The binder covered a mostly helical surface of a DUF1492 domain-containing protein from Helcococcus kunzii. This surface ran along the target's N-terminal helix and across to a patch of aromatic and basic side chains.

Target sequence: MNWKDVAIGDLLSLNSLKVARNNLQYEIEAIETNLYNIKAIDYNKDIVDGGDQFKSEDVKLDNIVKKEKLKARLNQINTEIEMIDKGMNCLDEIEKKVLDYFYISRPYNHIKLLMDELHYEKSQVYRLKDEALSNYTAIRYGSINL

Starting minibinder, 64 residues: SKLSIMERMAQIAKEKGFDDLYQLLKQFIQWFKHDDEDDDDDEDDDREIFKALAYIFRKFIANQ

A model of the two together, with the target as the first chain:
């Protein structure tokens, strides 16, 4: 198992994990709003005739079950993001920028941008990238010998 | 080619319902297609990313 492949994989995944987290948070909030609105309707239920009460209870139950499944997935994603951020946040700002440009945001012409912003030659940028990956791995996994 | 292999991996991920893996692979396929046309150092960078994607792909398949 190559430690570099593991570290790069973590960083490549980070944006998609954050998008999934945000989408899950939004979906959970939408379900909570629907459950709150159903609760308001139930409060007035004694004055409403002819409603399909079994369908309303099925919708409420379905929303509760869906909410719990989404919360479990959200917890898994939060844990994964937290562990990756742990490795990144202990790096200095230059190391974070290098890994961000290489594997997270990857702006157009990222190597030239790093050379210009850091005032380094190309070979120095690649050396710093390898050092940052090694430091990330040591922090995230406790060793570079995975 | 690496692009051909990545497209095959993406198709497998889609068929197996691994939507997160499928979207990740599509993102990197677009990176390979739109990377700097005049960047003569991108082969080593592409190889690094390809190896990491292959590792992620094998890990997903093995955990199923």
């Amino acid at each position: 198992m190559n430690w570099k492949d593991v570290a790069i994989g973590d960083l490549l995944s980070l944006n998609s994990l954050k998008v999934a987290r945000n989408n899950l948070q939004y979906e959970i909030e939408a379900i909570e709003t629907n459950l709150y609105n159903i609760k308001a309707i139930d409060y007035n239920k004694d004055i409403v005739d002819g409603g399909d009460q079994f369908k309303s209870e099925d919708v409420k139950l379905d929303n509760i079950v869906k909410k719990e499944k989404l919360k479990a997935r959200l917890n898994q994603i939060n844990t994964e993001i937290e562990m990756i951020d742990k490795g990144m946040n202990c790096l200095d700002e230059i190391e974070k920028k290098v890994l961000d440009y290489f594997y997270i945001s990857r702006p157009y012409n990222h190597i030239k941008l790093l050379m210009d912003e850091l005032h380094y030659e190309k070979s120095q940028v690649y050396r710093l990238k390898d050092e940052a990956l090694s430091n990330y791995t040591a922090i995230r996994y406790g060793s570079i010998n995975l | 080619s690496k692009l051909s292999i990545m497209e095959r991996m993406a198709q497998i991920a889609k068929e197996k319902g691994f939507d997160d893996l499928y979207q990740l692979l599509k993102q990197f396929i677009q990176w390979f297609k739109h990377d700097d046309e005049d960047d003569d150092d991108d082969e080593d960078d592409d190889r690094e990313i390809f190896k990491a994607l292959a590792y992620i792909f094998r890990k997903f398949i093995a955990n199923q």

Nothing was measured experimentally; all structures and binding effects were computational predictions. Each design was made from, and compared with, the template, meaning the best binder up to that point. Replacements always refer to binder residues.

## Design 1: Q23S and D42K

Neither Q23 in the binder's second helix nor D42 in its third had a steady target contact. Replacing both seemed favorable to predicted binding, and this design became the template.

S23 still made no lasting contact, and K42 only grazed target Y126. Salt bridges shifted nearby: binder E37 took over target K122 from D41, and binder D45 reached target K129. Reversing one charge in this acidic stretch may have rearranged its neighbors, but neither replacement was tested alone.

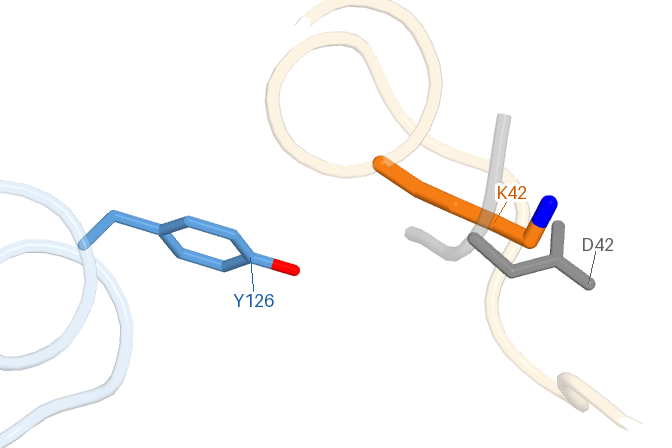
D42K beside target Y126, with the old side chain in gray, the new one in orange and target residues in blue. Throughout, dashed lines are the polar contacts of just the one model drawn; the text follows the consensus of the predictions, so the two can differ.

## Design 2: F28Q

F28, in the second helix, had lain against target L12 at the start but had no steady contact in the template. With F28Q, predicted binding improved, and the replacement was kept.

Q28 only brushed target L12, so the contacts did not explain the gain. A polar side chain may have suited a partly exposed position better than an unused ring.

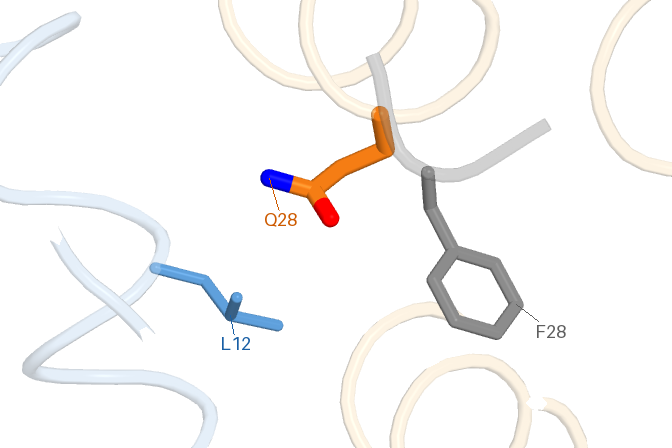
F28Q near target L12.

## Design 3: L24H and Q28L

Binder L24 rested on target L12, which Q28 touched lightly. When it came to L24H with Q28L, predicted binding got much worse, and the pair was dropped.

The binder could not be placed reliably. A polar histidine may have fitted poorly against the target's leucine, although Q28L could also have contributed.

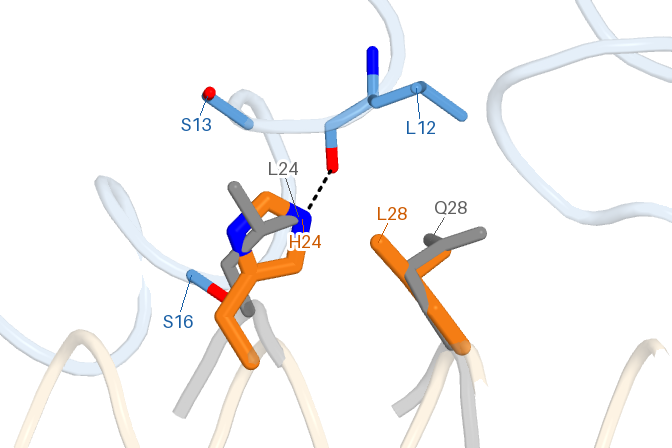
L24H and Q28L with target L12, S13 and S16.

## Design 4: E48V and A52R

In the third helix, E48 formed salt bridges with target K4 and K129 and a hydrogen bond to Y103, despite lying near the like-charged D130. Binder A52 fitted against target D5 and I8. The E48V/A52R variant showed poorer predicted binding and was set aside.

The binder adopted a different pose, with V48 on target L12 and R52 on S13. Valine could not retain the polar contacts, and arginine was probably too large for alanine's place.

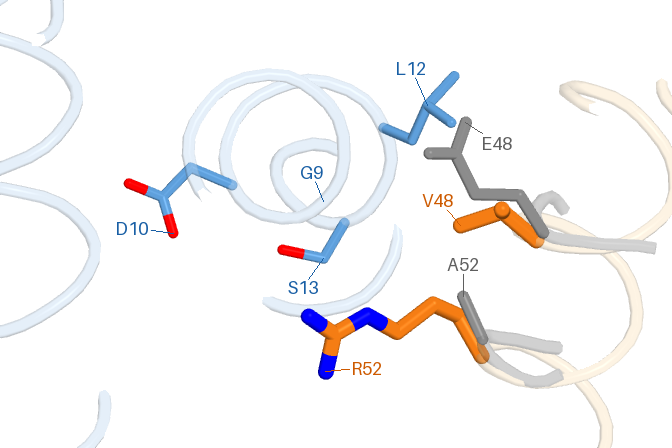
A52R and E48V with target G9, D10, L12 and S13, the old binder overlaid on the new pose.

## Design 5: Q27Y and I49Y

Binder Q27 grazed target L12, and I49 lay against target Y103. Placing tyrosine at both positions appeared unfavorable to predicted binding, and the template stayed.

Y27 hydrogen-bonded to the backbone of target S105. Y49 contacted target Y103 and R106 and hydrogen-bonded to R106 and the F102 backbone. However, binder W31 lost target Y103 and binder A52 lost target D5, suggesting that the rings made their contacts at the expense of the existing fit.

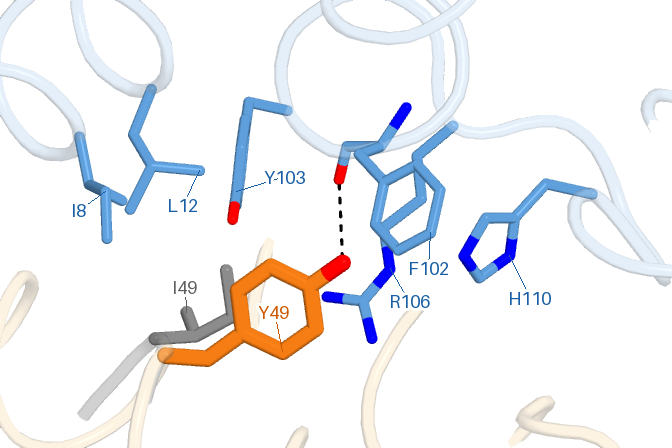
I49Y with target L12, F102, Y103, R106 and H110.

## Design 6: L24V, W31F, A52P and I56R

Binder L24 touched target L12, and W31 spanned target L12, Y103 and R106. A52 met target D5 and I8, while I56 covered target G9. With all four replaced, predicted binding deteriorated sharply, and none was kept.

V24 contacted target S13 instead, and F31 retained only R106. R56 gained salt bridges to target D10 and E80, while binder D35 and D39 lost theirs. P52 kept alanine's partners, but proline probably strained the helix. That strain and the thinner cover over target L12 were both plausible causes.

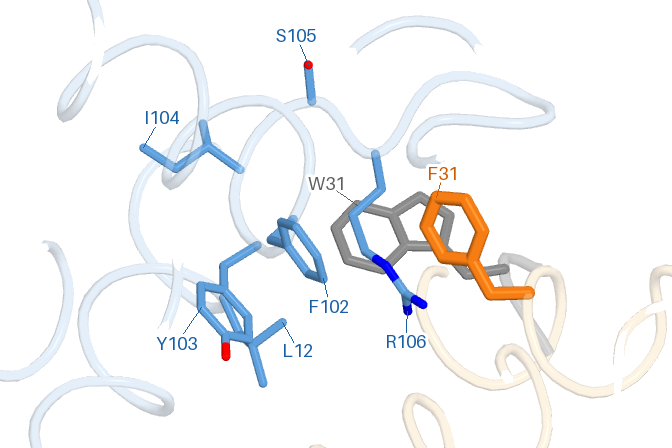
W31F with target L12, Y103, I104 and R106.

## Design 7: A52G

Binder A52 set its methyl group against target D5 and I8. With A52G alone, predicted binding stayed about where it was, so the template kept alanine.

Glycine made only light contact with target D5, I8, G9 and L12, and binder K59 gained a salt bridge to target E80. The methyl group seemed dispensable where the helices approached so closely.

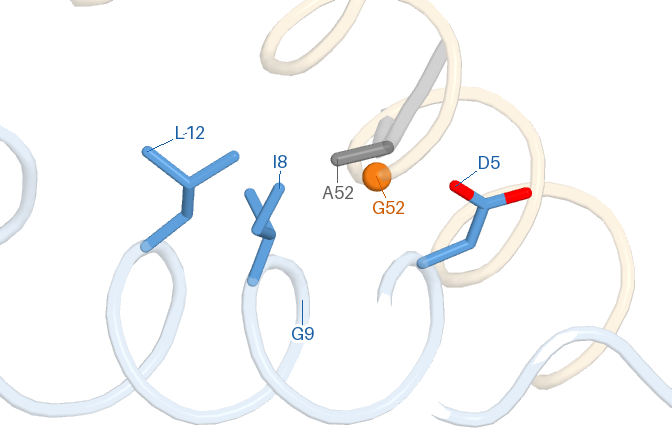
A52G with target D5, I8, G9 and L12.

## Design 8: D45Y and A52Y

In the third helix, D45 lay against target Y126 and A52 against target D5 and I8. The double tyrosine variant showed poorer predicted binding and was discarded.

Y45 reached target F102, Y103 and R106, and Y52 met L12. The pose shifted, and binder L53, Y55 and I56 lost target L12, V6 and G9, respectively. A ring at position 52 may have wedged the helices apart, though its effect was not isolated.

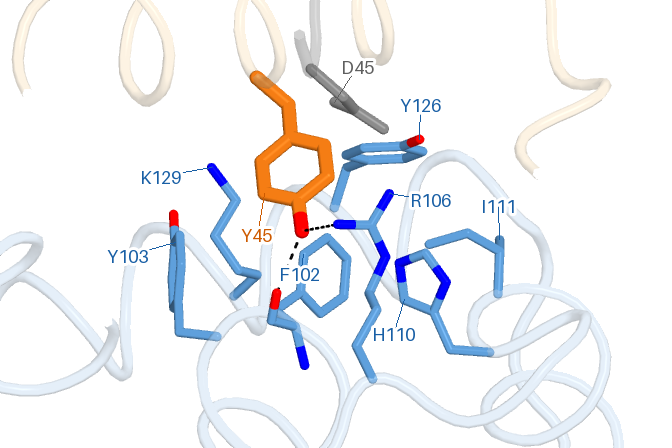
D45Y with target F102, Y103, R106 and Y126.

## Design 9: D20G, E48K, A52G and L53E

Binder D20 skimmed target S16 and A20, and E48 linked target K4, Y103 and K129. A52 touched target D5 and I8, and L53 touched L12. Together, the four replacements appeared strongly unfavorable to predicted binding, and the template stood.

No dependable pose emerged. Since A52G had been tolerated alone, likelier causes were a lysine facing the target's lysines, a charge beside its L12, or a second glycine loosening the binder's helices.

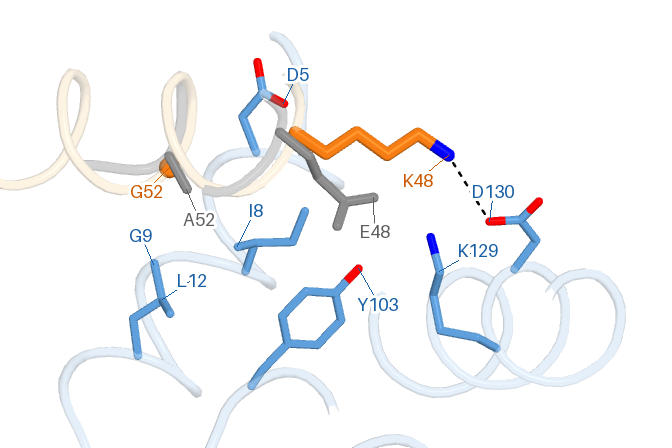
E48K and A52G with target D5, I8, Y103, K129 and D130.

## Design 10: D20I

D20, in the second helix, had paired with target R73 at the start but now only skimmed S16 and A20. With D20I, predicted binding improved greatly, giving a new template.

I20 nestled against target S16, L17, A20 and I77. Binder S23 gained a hydrogen bond to target S16, and binder Q27 bonded to target N15 and the L12 backbone. Isoleucine probably filled a largely nonpolar patch that aspartate could not use, seating the neighboring helical turns as well.

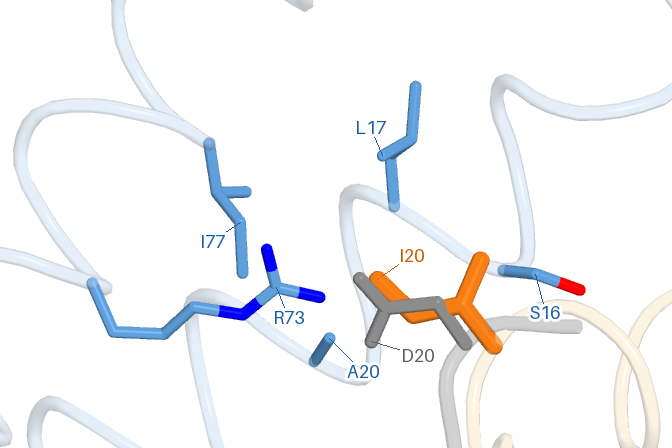
D20I with target S16, L17, A20, R73 and I77.

## Design 11: W31Q and A52H

Binder W31 lay across target L12, Y103, I104 and R106, and A52 met target D5 and I8. As for W31Q with A52H, predicted binding got much worse, and both were dropped.

The complex had no trustworthy pose. Losing tryptophan's broad face and crowding position 52 could each have been responsible.

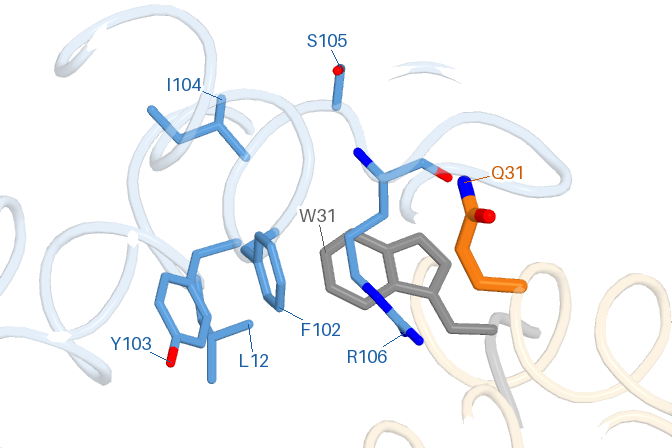
W31Q with target L12, Y103, I104 and R106.

## Design 12: S23I and E48Y

Binder S23 hydrogen-bonded to target S16. E48 bridged to target K4 and K129, touched I8 and hydrogen-bonded to Y103. The S23I/E48Y variant showed essentially unchanged predicted binding and was not adopted.

I23 lay on target S16 and V19, and Y48 on target K4 and I8. Nonpolar contact may have offset the lost polar bonds, as may removing a negative charge near target D130. The salt bridges of E48 were thus not indispensable in this pairing.

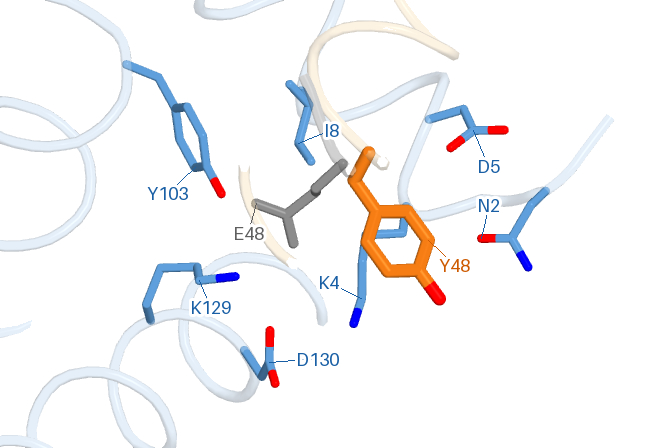
E48Y with target K4, I8, Y103, K129 and D130.

## Design 13: D36N, D39E, D41M and I49L

Binder D36, in a loop, grazed target N109. In the third helix, D39 and D41 paired with target K122, D41 also touched Y126, and I49 brushed L12, Y103 and R106. The four replacements together seemed favorable to predicted binding and were carried forward.

N36 settled against target Y108 and M41 against Y126. E39 had no steady partner, and L49 only brushed target L12. Binder D38 and D40 took over the salt bridges to target K122. Neutral side chains may have suited the tyrosines while spare acids served the lysine, but no single replacement could be credited.

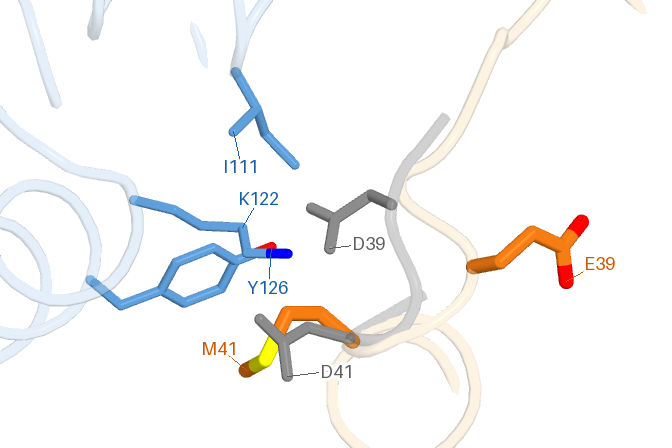
D41M and D39E with target I111, K122 and Y126.

## Design 14: L24I

Binder L24 contacted target L12 and S13, with a backbone hydrogen bond to S16. With L24I, predicted binding held roughly steady, and leucine was retained.

I24 kept target S13 and S16 but lost L12. Binder L49 gained contact with target L12 and Y103, perhaps offsetting this and small losses at binder I20, W31 and N36.

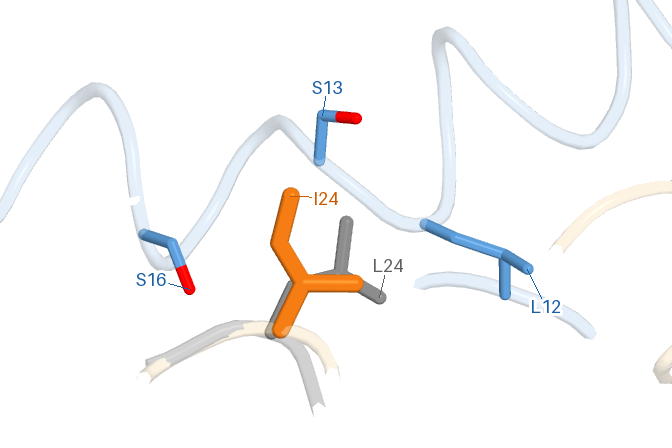
L24I with target L12, S13 and S16.

## Design 15: K51R

K51, in the third helix, lay against target D5. For K51R, predicted binding stayed about the same, and the template was unchanged.

Arginine kept that contact and added a salt bridge to target D5. The pair was probably exposed enough for water to blunt its benefit.

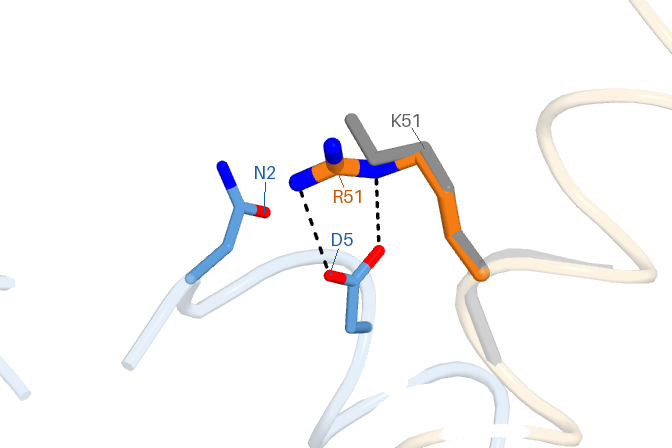
K51R with target N2 and D5.

## Design 16: H34Q and R58N

H34, in the second helix, lightly touched target Y108, while R58 in the third had no steady contact. The H34Q/R58N variant showed little change in predicted binding and was not kept.

Q34 hydrogen-bonded to the backbone of target R106, and N58 remained unengaged. Binder E39 replaced D38 at target K122, suggesting an even exchange of contacts.

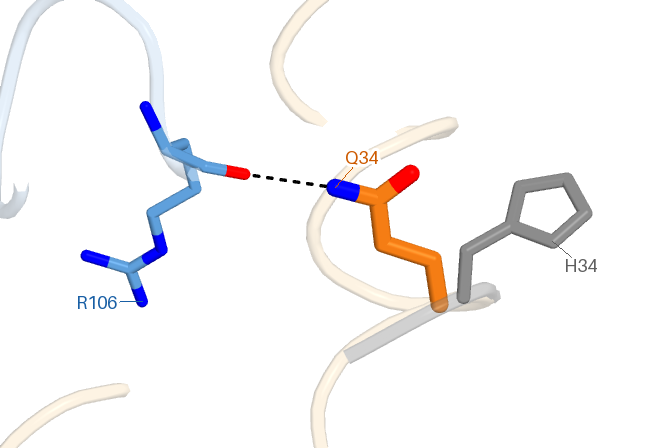
H34Q beside target R106.

## What the target wanted

Design 13 was the best overall, with a confidently modelled interface and far better predicted binding than the start. It carried D20I, Q23S, F28Q, D36N, D39E, D41M, D42K and I49L.

Final sequence: SKLSIMERMAQIAKEKGFDILYSLLKQQIQWFKHDNEDEDMKEDDDRELFKALAYIFRKFIANQ

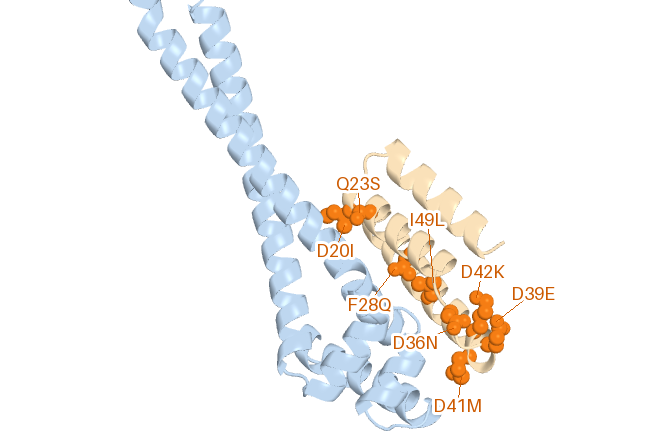
The final complex, with the target in pale blue, the binder in pale orange and side chains that differ from the start as orange spheres.

The predictions favored nonpolar cover along the target's first helix. The clearest case was isoleucine at binder position 20, against target L17, A20 and I77. Leucine or isoleucine suited position 24, and every template kept W31, which ended up spanning target L12, Y103, I104 and R106. Binder Y55 and I56 covered the target's N-terminal end, while Q27 supplied hydrogen bonds, and glutamine was preferred to phenylalanine at 28.

Around the target's basic and aromatic patch, the favored design placed acids at R106, K122 and K129, and neutral binder residues N36 and M41 against its tyrosines. Binder position 48 accepted glutamate or, alongside S23I, tyrosine. Position 52 did best with alanine or glycine.

The predictions argued against bulk or proline at binder position 52, a smaller residue at 31, histidine at 24, lysine at 48 and a charge at 53, although each was seen only in combination with other replacements. Added tyrosines or salt bridges brought no predicted gain when they came at the cost of the close fit between the helices.